Substitutions in a minibinder for an NTF2-related export protein

The starting design is a 63-residue minibinder that lays two helices and a short strand against its target, an NTF2-related export protein from Flustrina (the sequence may be one domain of it). All structures and binding effects here are computed, not measured.

Target sequence: MTALLLSEKENFKFSEASEAATQFSKIFYERYDGRRQDLEKLYMLDATLIWNGNSVSGAANICKYLAELPPSGNTKVECIDCQPLPDDLTEGRTSMVVNVMGVIRYATRKPQSVPFTETFIMTTQSSNAGSIVWKIAKDCFRLIE

Starting design: MREMLDPASPEHRALVRNVAARLLELDEASRRERGGGGDKAVPRILQALLRAPSSFRFQRIRR

Predicted structure:
């Protein structure tokens, strides 16, 4: 009985994580490409970012940093790899690691497609309305050149 | 030609380990700035990724 329940729970958790990672990545890069001021709410207040080797701490600072980067457009997500995390590692908080690989295009430079990798460490927060909201705790981005 | 990393490859494990190491260093510095405290789950995640990356089986969602 218990082993079957754990197996079903693990399968459901993986399915939920995959759906969340897909939807989150779509929202993230849509905002990055067109409305960077709306990225701040995707980060936890105390989130941290390493952007191409540059370290930034805090959601407000991260959003300001990203808004100052060259404008981008038509980011192509080529693959998403997802790992939901076990509850005992995270003290019962629903968490996942998401690796994204794709191509970003910077419109104000020579129209160059640049491959990238990005890793999100994500966790959930409960809203006052009881809904589950995914947020970025840690973010590591690197252009591949 | 750019190659996609296979999540089962040693190269993917190295990527995960390097990312975890960089993020853990930044998290520790950030905690010192706040006077300690904060979320203990994230450092555990980063330590696990750094120390035993092969224990994590990433699943590719898009192909």
């Amino acid at each position: 009985m218990t082993a079957l329940l754990l197996s079903e729970k693990e399968n459901f958790k993986f399915s939920e994580a995959s759906e969340a990672a897909t939807q989150f990545s779509k929202i993230f890069y849509e905002r990055y490409d067109g409305r960077r001021q709306d990225l701040e709410k995707l980060y936890m207040l105390d989130a941290t970012l390493i952007w191409n080797g540059n370290s930034v701490s805090g959601a407000a600072n991260i959003c300001k940093y990203l808004a100052e980067l060259p404008p981008s457009g038509n980011t192509k997500v080529e693959c998403i790899d997802c790992q939901p995390l076990p509850d005992d590692l995270t003290e019962g908080r629903t968490s996942m690691v998401v690796n994204v690989m794709g191509v970003i295009r910077y419109a104000t430079r020579k129209p160059q497609s640049v491959p990238f990798t990005e890793t999100f460490i994500m966790t959930t927060q409960s809203s006052n309305a009881g809904s589950i909201v995914w947020k970025i705790a840690k973010d590591c981005f690197r252009l591949i050149e | 030609m750019r190659e996609m990393l296979d999540p089962a490859s040693p190269e993917h494990r190295a990527l995960v380990r390097n990312v975890a190491a960089r993020l853990l260093e930044l998290d520790e510095a950030s905690r010192r700035e706040r006077g300690g405290g904060g979320d203990k789950a994230v450092p555990r995640i980063l330590q696990a990724l750094l120390r035993a990356p092969s224990s994590f089986r990433f699943q590719r969602i898009r192909r």

The binder's first helix crosses the target's sheet, with Val19, Leu23 and Leu26 over a patch that includes target Ile50, Thr119 and Cys140. From the second helix, binder Ile45 reaches target Leu85, Leu89, Thr90 and Ile121. Binder Phe58 lies against target Asp81, Cys82, Gln83 and Val97. In the strand that follows, binder Gln59 and Ile61 make backbone hydrogen bonds with target Cys82 and Ile80, respectively. Substitutions always refer to the binder.

1. The binder with p.His12Ile should bind the target more avidly than the starting design. In the first helix, His12 hydrogen-bonds to target Asn99, whereas Ile12 rests against target Asp81 and Met101. Binder Leu15 gains contact with target Thr117, while binder Arg2 and Met4 release target Glu78. Nonpolar packing on this part of the sheet seems worth more than the hydrogen bond. This design becomes the running best.

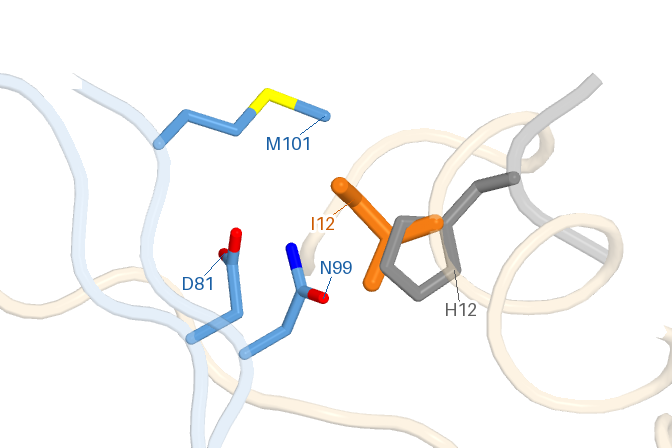
The p.His12Ile site, with the old side chain in gray, the new one in orange and target Asp81, Asn99 and Met101 in blue. Throughout, dashed lines are the polar contacts of just the one model drawn; the text counts only contacts that most of the models share.

2. For binding to the target, p.Gly38Phe, p.Asp39Ser and p.Ala48Arg together are predicted to be inconsequential. All lie in the second helix. Phe38 reaches a patch that glycine leaves untouched, including target Met44, Arg93 and Thr123. Ser39 trades a salt bridge with target Arg93 for a hydrogen bond to target Asp46, and Arg48 touches target Leu89 as alanine does. The added contact brings no clear gain, and the running best stands.

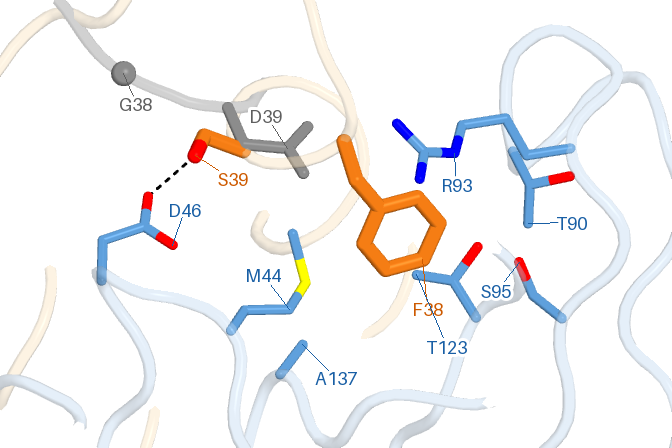
Substitutions p.Gly38Phe and p.Asp39Ser near target Met44, Asp46, Arg93 and Thr123, with the old binder laid onto the new pose.

3. The combination of p.Val16Met, p.Arg60Lys and p.Ile61Tyr is modelled as a strongly affinity-reducing change. In the running best, Val16 only grazes the target's sheet, Arg60 forms a salt bridge with target Asp81, and Ile61 fits against target Ser18, Ile80 and Cys82. The variant cannot be placed reliably, so its contacts are unknown. Crowding by the larger methionine or tyrosine is possible, but no single substitution can be blamed.

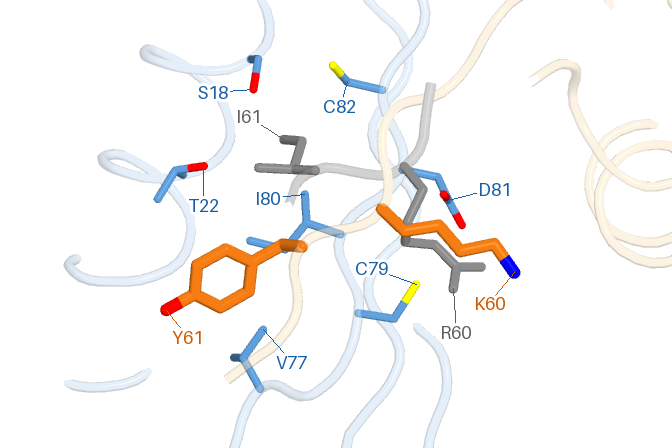
Substitutions p.Ile61Tyr and p.Arg60Lys with target Ser18, Ile80, Asp81 and Cys82.

4. The binder with p.Leu15Phe should bind far less avidly than the running best. Both side chains reach from the first helix to target Thr117, so the contacts do not explain the loss. One possibility is that a rigid aromatic ring fits poorly between the helix and the target's sheet.

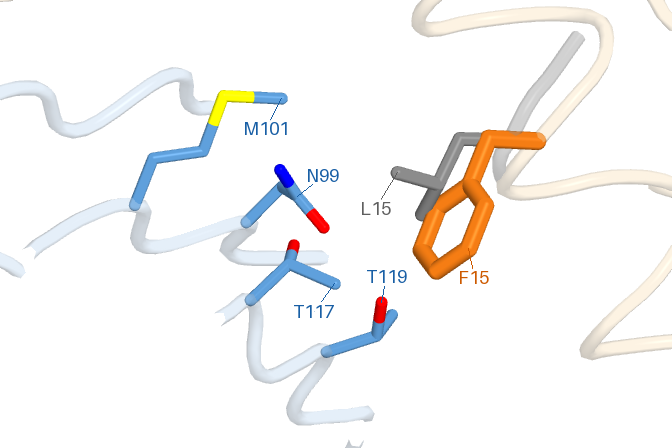
The p.Leu15Phe site beside target Asn99, Met101, Thr117 and Thr119.

5. On its own, p.Gly38Phe is expected to be inconsequential for binding. The ring again adds contacts that glycine lacks, including target Met44, Arg93, Ile121 and Ala137. Meanwhile binder Ile45 leaves target Ile121, and binder Asp39 loses its salt bridge to target Arg93 and sits near the like-charged target Asp46. Gains and losses may cancel, and the running best is unchanged.

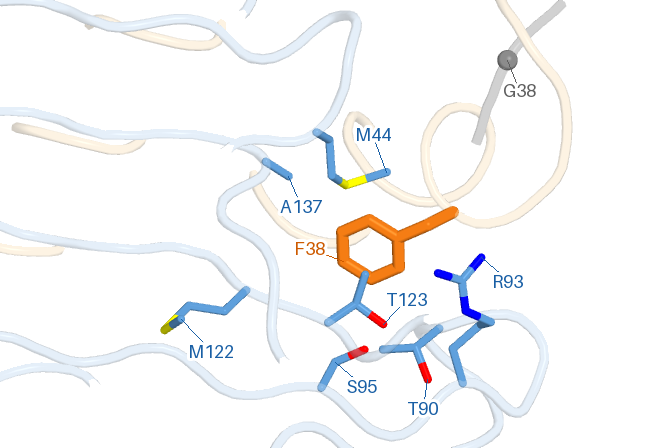
Substitution p.Gly38Phe among target Met44, Thr90, Arg93 and Ala137, with the old binder overlaid on the new pose.

6. The variant with p.Leu46Phe, p.Ala48Asn and p.Gln59Arg is predicted to reduce affinity sharply. Beforehand, Leu46 and Ala48 in the second helix touch target Ile121 and Leu89, respectively, while Gln59 lies against target Phe14 and pairs with the backbone of target Cys82. No dependable structure emerges for the new complex, which leaves the cause unresolved.

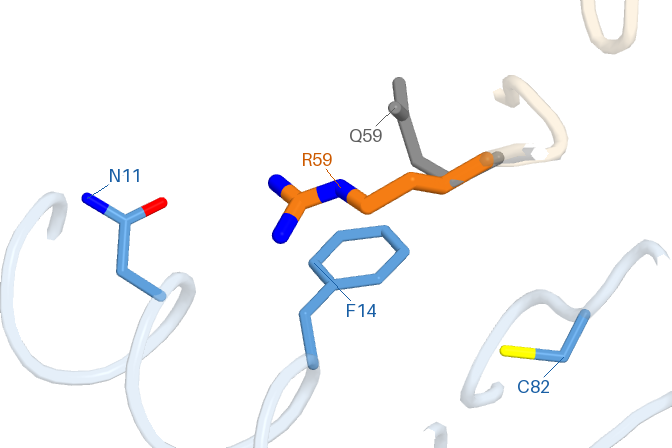
The p.Gln59Arg site with target Asn11, Phe14 and Cys82.

7. The binder with p.Arg44Lys, p.Arg60Met and p.Arg63Lys should bind much less avidly than the running best. Arg44 has a salt bridge to target Glu91 and a hydrogen bond to the backbone of target Leu89, and Lys44 keeps neither. Met60 stays against target Cys79 but cannot replace the salt bridge to target Asp81. Lys63 picks up target Val77. The lost polar contacts are a plausible cost, though their effects are not separated.

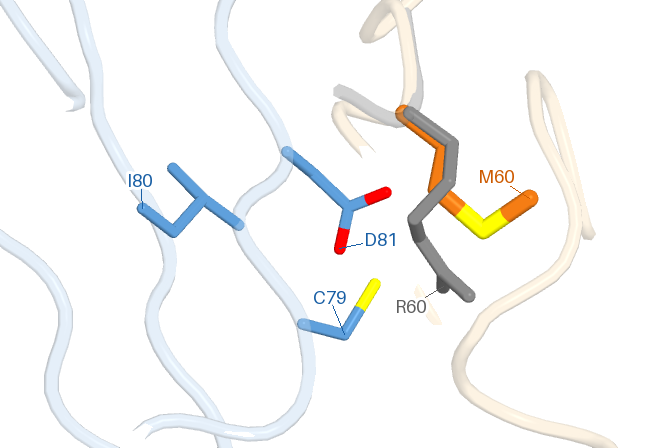
Substitution p.Arg60Met alongside target Cys79, Ile80 and Asp81.

8. For binding to the target, p.Gly38Phe, p.Ala48Arg and p.Arg63Phe together are predicted to be beneficial. The terminal Arg63 has no steady partner, whereas Phe63 lies against target Thr22 and the stretch from Val77 to Ile80, and pairs its backbone with target Glu78. Phe38 covers the patch around target Thr123, again with loss of the binder's Asp39 salt bridge, and Arg48 stays on target Leu89. Designs 2 and 5 hint that extending the strand pairing through Phe63 is what matters, but that substitution is not isolated, so the gain belongs to the set. All three pass into the new running best.

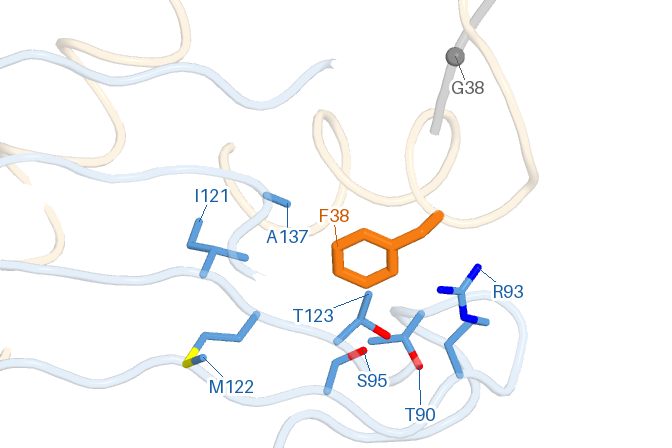
Substitution p.Gly38Phe near target Arg93, Ser95, Ile121 and Thr123, with the old binder laid onto the new pose.

9. The p.Leu5Tyr variant is computed to be affinity-neutral. In the running best, Leu5 in the N-terminal loop has no lasting target contact, and tyrosine only brushes target Ser18. The position appears too peripheral for a larger side chain to help, and leucine stays.

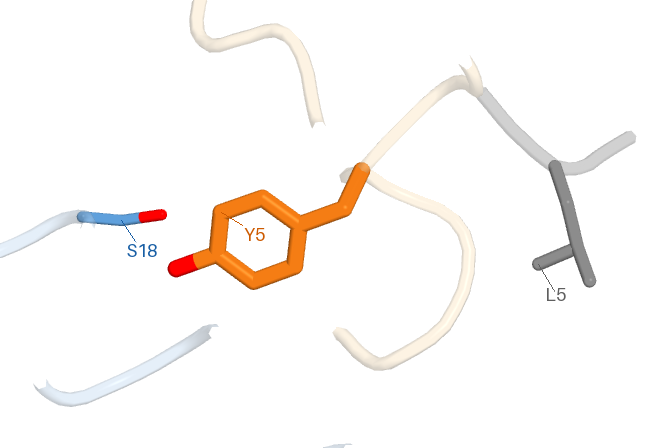
Substitution p.Leu5Tyr and target Ser18, with the old binder superimposed on the new pose.

10. The binder with p.Glu3Asp should bind about as avidly as the running best. Neither acid engages the target steadily from this loop, so shortening the side chain while keeping its charge probably changes little. The substitution is not kept.

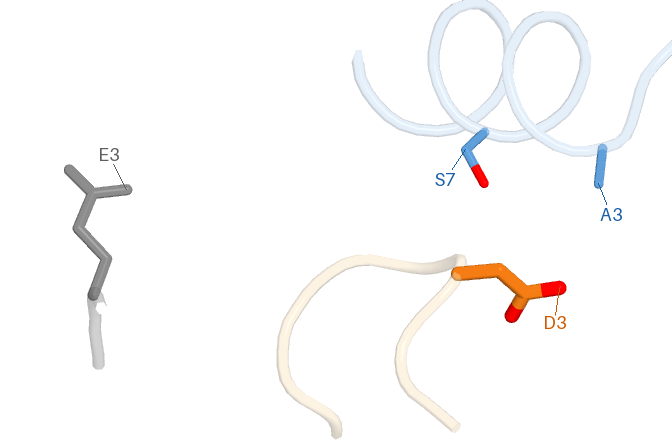
Substitution p.Glu3Asp with target Ala3 and Ser7, the old binder overlaid on the new pose.

11. For binding, p.Val42Leu is predicted to make little difference. Val42 in the second helix touches target Lys138, and the longer leucine also reaches target Ala137. However, binder Phe38 loses target Ile121, and binder Arg44 loses target Asp88 and Leu89. The extra bulk seems only to redistribute contact, and valine is retained.

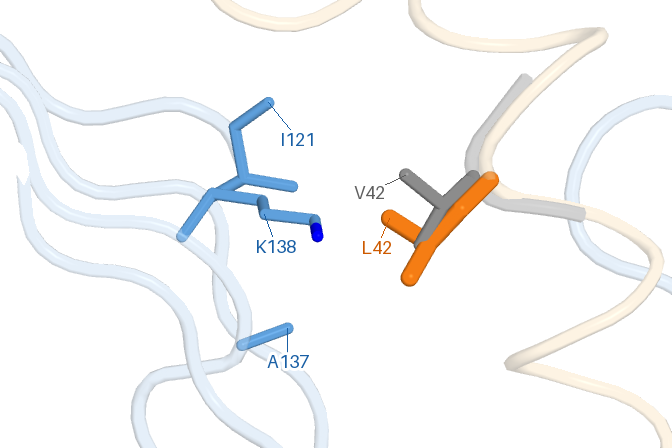
The p.Val42Leu site with target Ile121, Ala137 and Lys138.

12. The combination of p.Leu15Met, p.Phe38Pro and p.Ile61Leu is modelled as an affinity-reducing change. Met15 still touches target Thr117, and Leu61 keeps target Ser18 and Ile80. Pro38 gives up the ring's contacts, and binder Phe63 loses target Cys79. Proline may disturb the second helix, or the altered side-chain shapes may fit less well; this design cannot distinguish these causes.

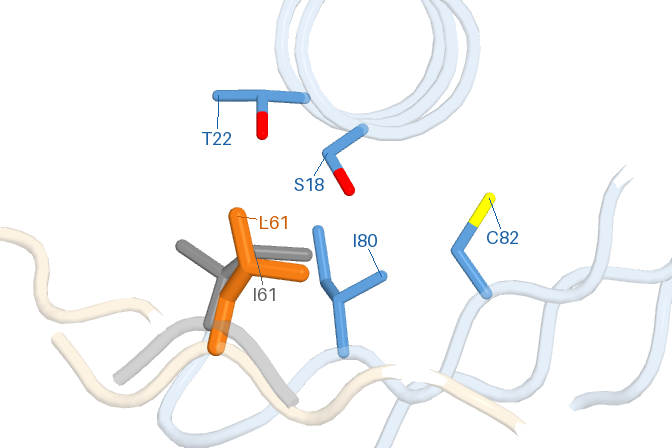
Substitution p.Ile61Leu among target Ser18, Thr22, Ile80 and Cys82.

13. The binder with p.Arg22Tyr should bind roughly as avidly as the running best. Arg22 in the first helix lies near another positive charge, target Arg142. Tyrosine instead leans on target Ile50 and hydrogen-bonds to the backbone of target Gly53. That looks favorable, so the contacts do not account for the flat result. Arginine stays.

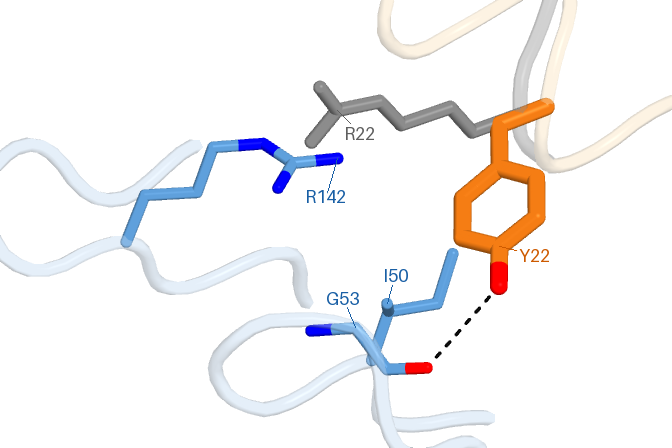
The p.Arg22Tyr site with target Ile50, Gly53 and Arg142.

14. For binding to the target, p.Glu3Asp, p.Leu15Val and p.Phe58Val together are expected to be very harmful. The variant has no trustworthy placement. Since p.Glu3Asp is neutral alone, suspicion falls on the valines, which may be too short to replace Leu15 on target Thr117 or Phe58 on the surface around target Cys82 and Val97.

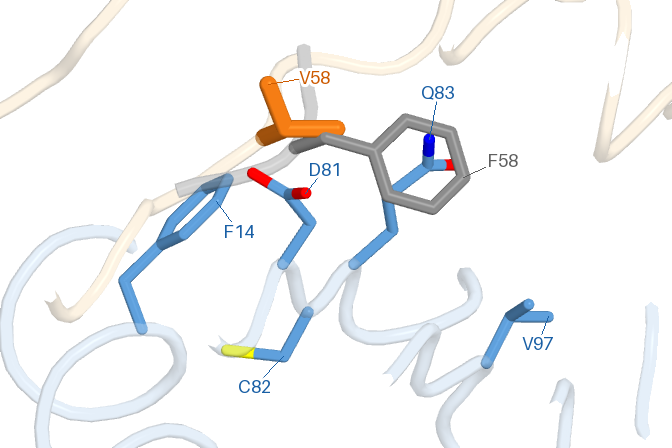
Substitution p.Phe58Val with target Asp81, Cys82, Gln83 and Val97.

15. The p.Leu23Glu variant is predicted to be strongly affinity-reducing. Leu23 in the first helix sits against target Ile50 and Lys138. Glutamate keeps those neighbors and adds a hydrogen bond to target Thr48, while binder Asp27 gains a salt bridge to target Lys138. These bonds probably fail to repay the cost of stripping water from a carboxylate at a site suited to a nonpolar group.

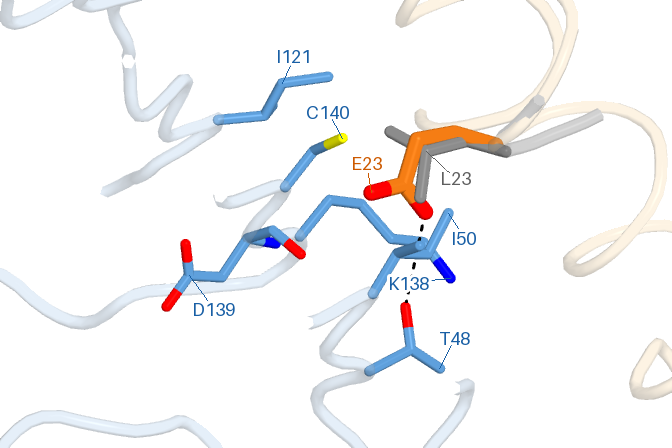
The p.Leu23Glu site among target Thr48, Ile50, Lys138 and Cys140.

16. The binder with p.Arg2Gly, p.Phe38Tyr and p.Arg44Glu should bind about as avidly as the running best. Position 2 remains without a steady partner, Tyr38 leaves the patch around target Thr123, and Glu44 lacks arginine's salt bridge to target Glu91. The pose also shifts: binder Leu15 moves onto target Asp81 and Asn99 as binder Ile12 disengages. The lost contacts may be dispensable, or offset by this rearrangement. Nothing is carried forward.

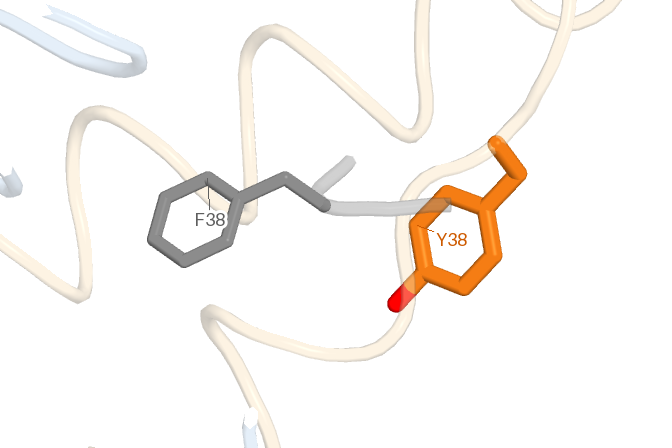
Substitution p.Phe38Tyr, with the old binder laid onto the new pose and no target residue close enough to draw.

17. For binding to the target, p.Phe58Thr is computed to be very harmful. Just before the binder's strand, Phe58 spans target Asp81, Cys82, Gln83 and Val97, but threonine reaches only Gln83. Binder Arg44 also loses target Asp88 and Leu89. A small polar side chain apparently cannot cover this surface as the ring does, which is consistent with design 14.

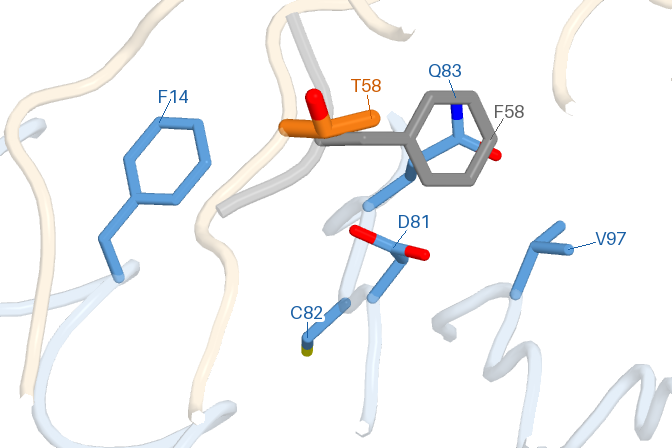
Substitution p.Phe58Thr with target Phe14, Asp81, Cys82, Gln83 and Val97.

18. The variant with p.Arg57Pro, p.Gln59Leu and p.Phe63Arg is predicted to reduce affinity greatly. Pro57 touches target Leu4 in place of Leu6 and Phe14, and the backbone hydrogen bond to target Gln83 disappears, as might be expected of a residue with no amide hydrogen. Leu59 preserves glutamine's contacts. Arg63 keeps only target Val77 and no longer pairs with target Glu78. Loosening at both ends of the binder's strand may explain the loss, though neither end is tested alone.

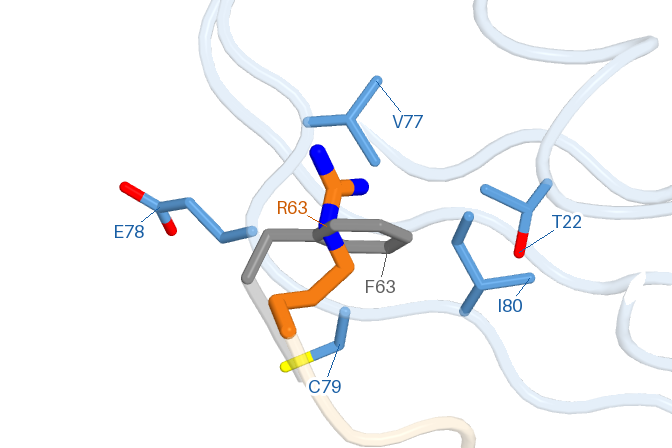
The p.Phe63Arg site with target Thr22, Val77, Glu78 and Ile80.

19. The binder with p.Leu15Thr, p.Leu23Phe and p.Phe38Met should bind about as avidly as the running best. Thr15 leaves target Thr117 and only skims the sheet, and Met38 holds none of the ring's contacts. Phe23 keeps target Ile50 and Lys138 while adding target Thr48, Asp139 and Cys140. Broader packing there may balance the losses elsewhere, and the running best stands.

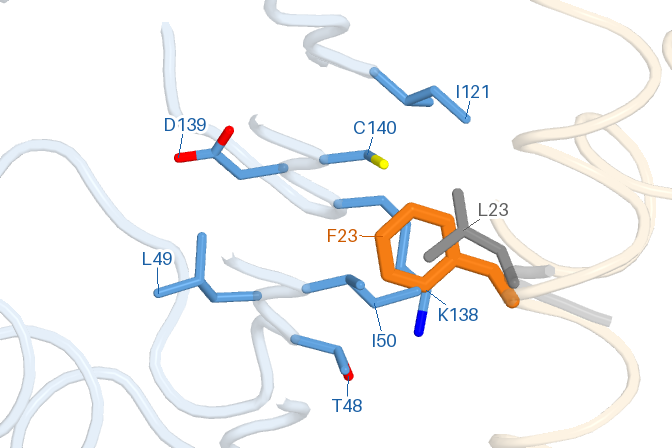
Substitution p.Leu23Phe among target Thr48, Ile50, Lys138, Asp139 and Cys140.

The best design overall is design 8, which carries p.His12Ile, p.Gly38Phe, p.Ala48Arg and p.Arg63Phe. It is predicted to bind far better than the starting design, and its interface is modelled with confidence.

Final design: MREMLDPASPEIRALVRNVAARLLELDEASRRERGGGFDKAVPRILQRLLRAPSSFRFQRIRF

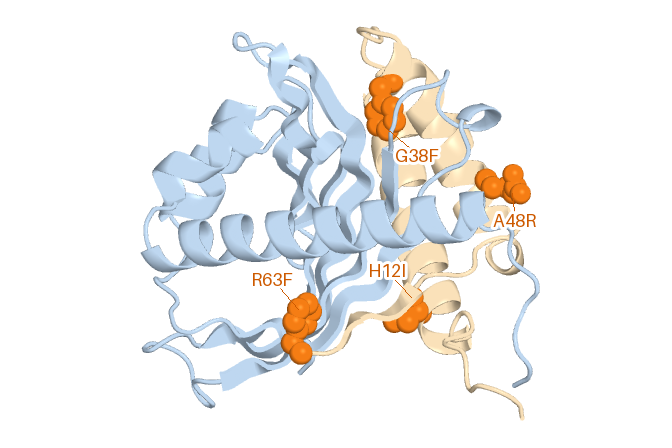
The whole final complex, with the target in pale blue, the binder in pale orange and side chains that differ from the start as orange spheres.

The predictions favor a binder that pairs its backbone with the target's strand from Glu78 to Gln83 and covers the adjoining surface with large nonpolar side chains. Binder Phe58 has the clearest support. Binder Ile61, Phe63 and the salt bridge from Arg60 to target Asp81 also look worth keeping, although their evidence comes from combined substitutions.

Across the target's sheet, the predictions favor nonpolar side chains on the binder's first helix: isoleucine at 12, leucine at 15 and leucine at 23, where phenylalanine is also tolerated in combination. Binder Val19, Leu26 and Ile45 supply further packing but are untested. Binder positions 3, 5, 22, 38 and 42 appear more permissive, and added contact at the last three gives no predicted gain by itself.

The clearest things to avoid in the binder are a phenyl ring at 15, a negative charge at 23 and a small side chain at 58. Proline at 38 or 57 and tyrosine at 61 are also suspect, though each appears only alongside other substitutions.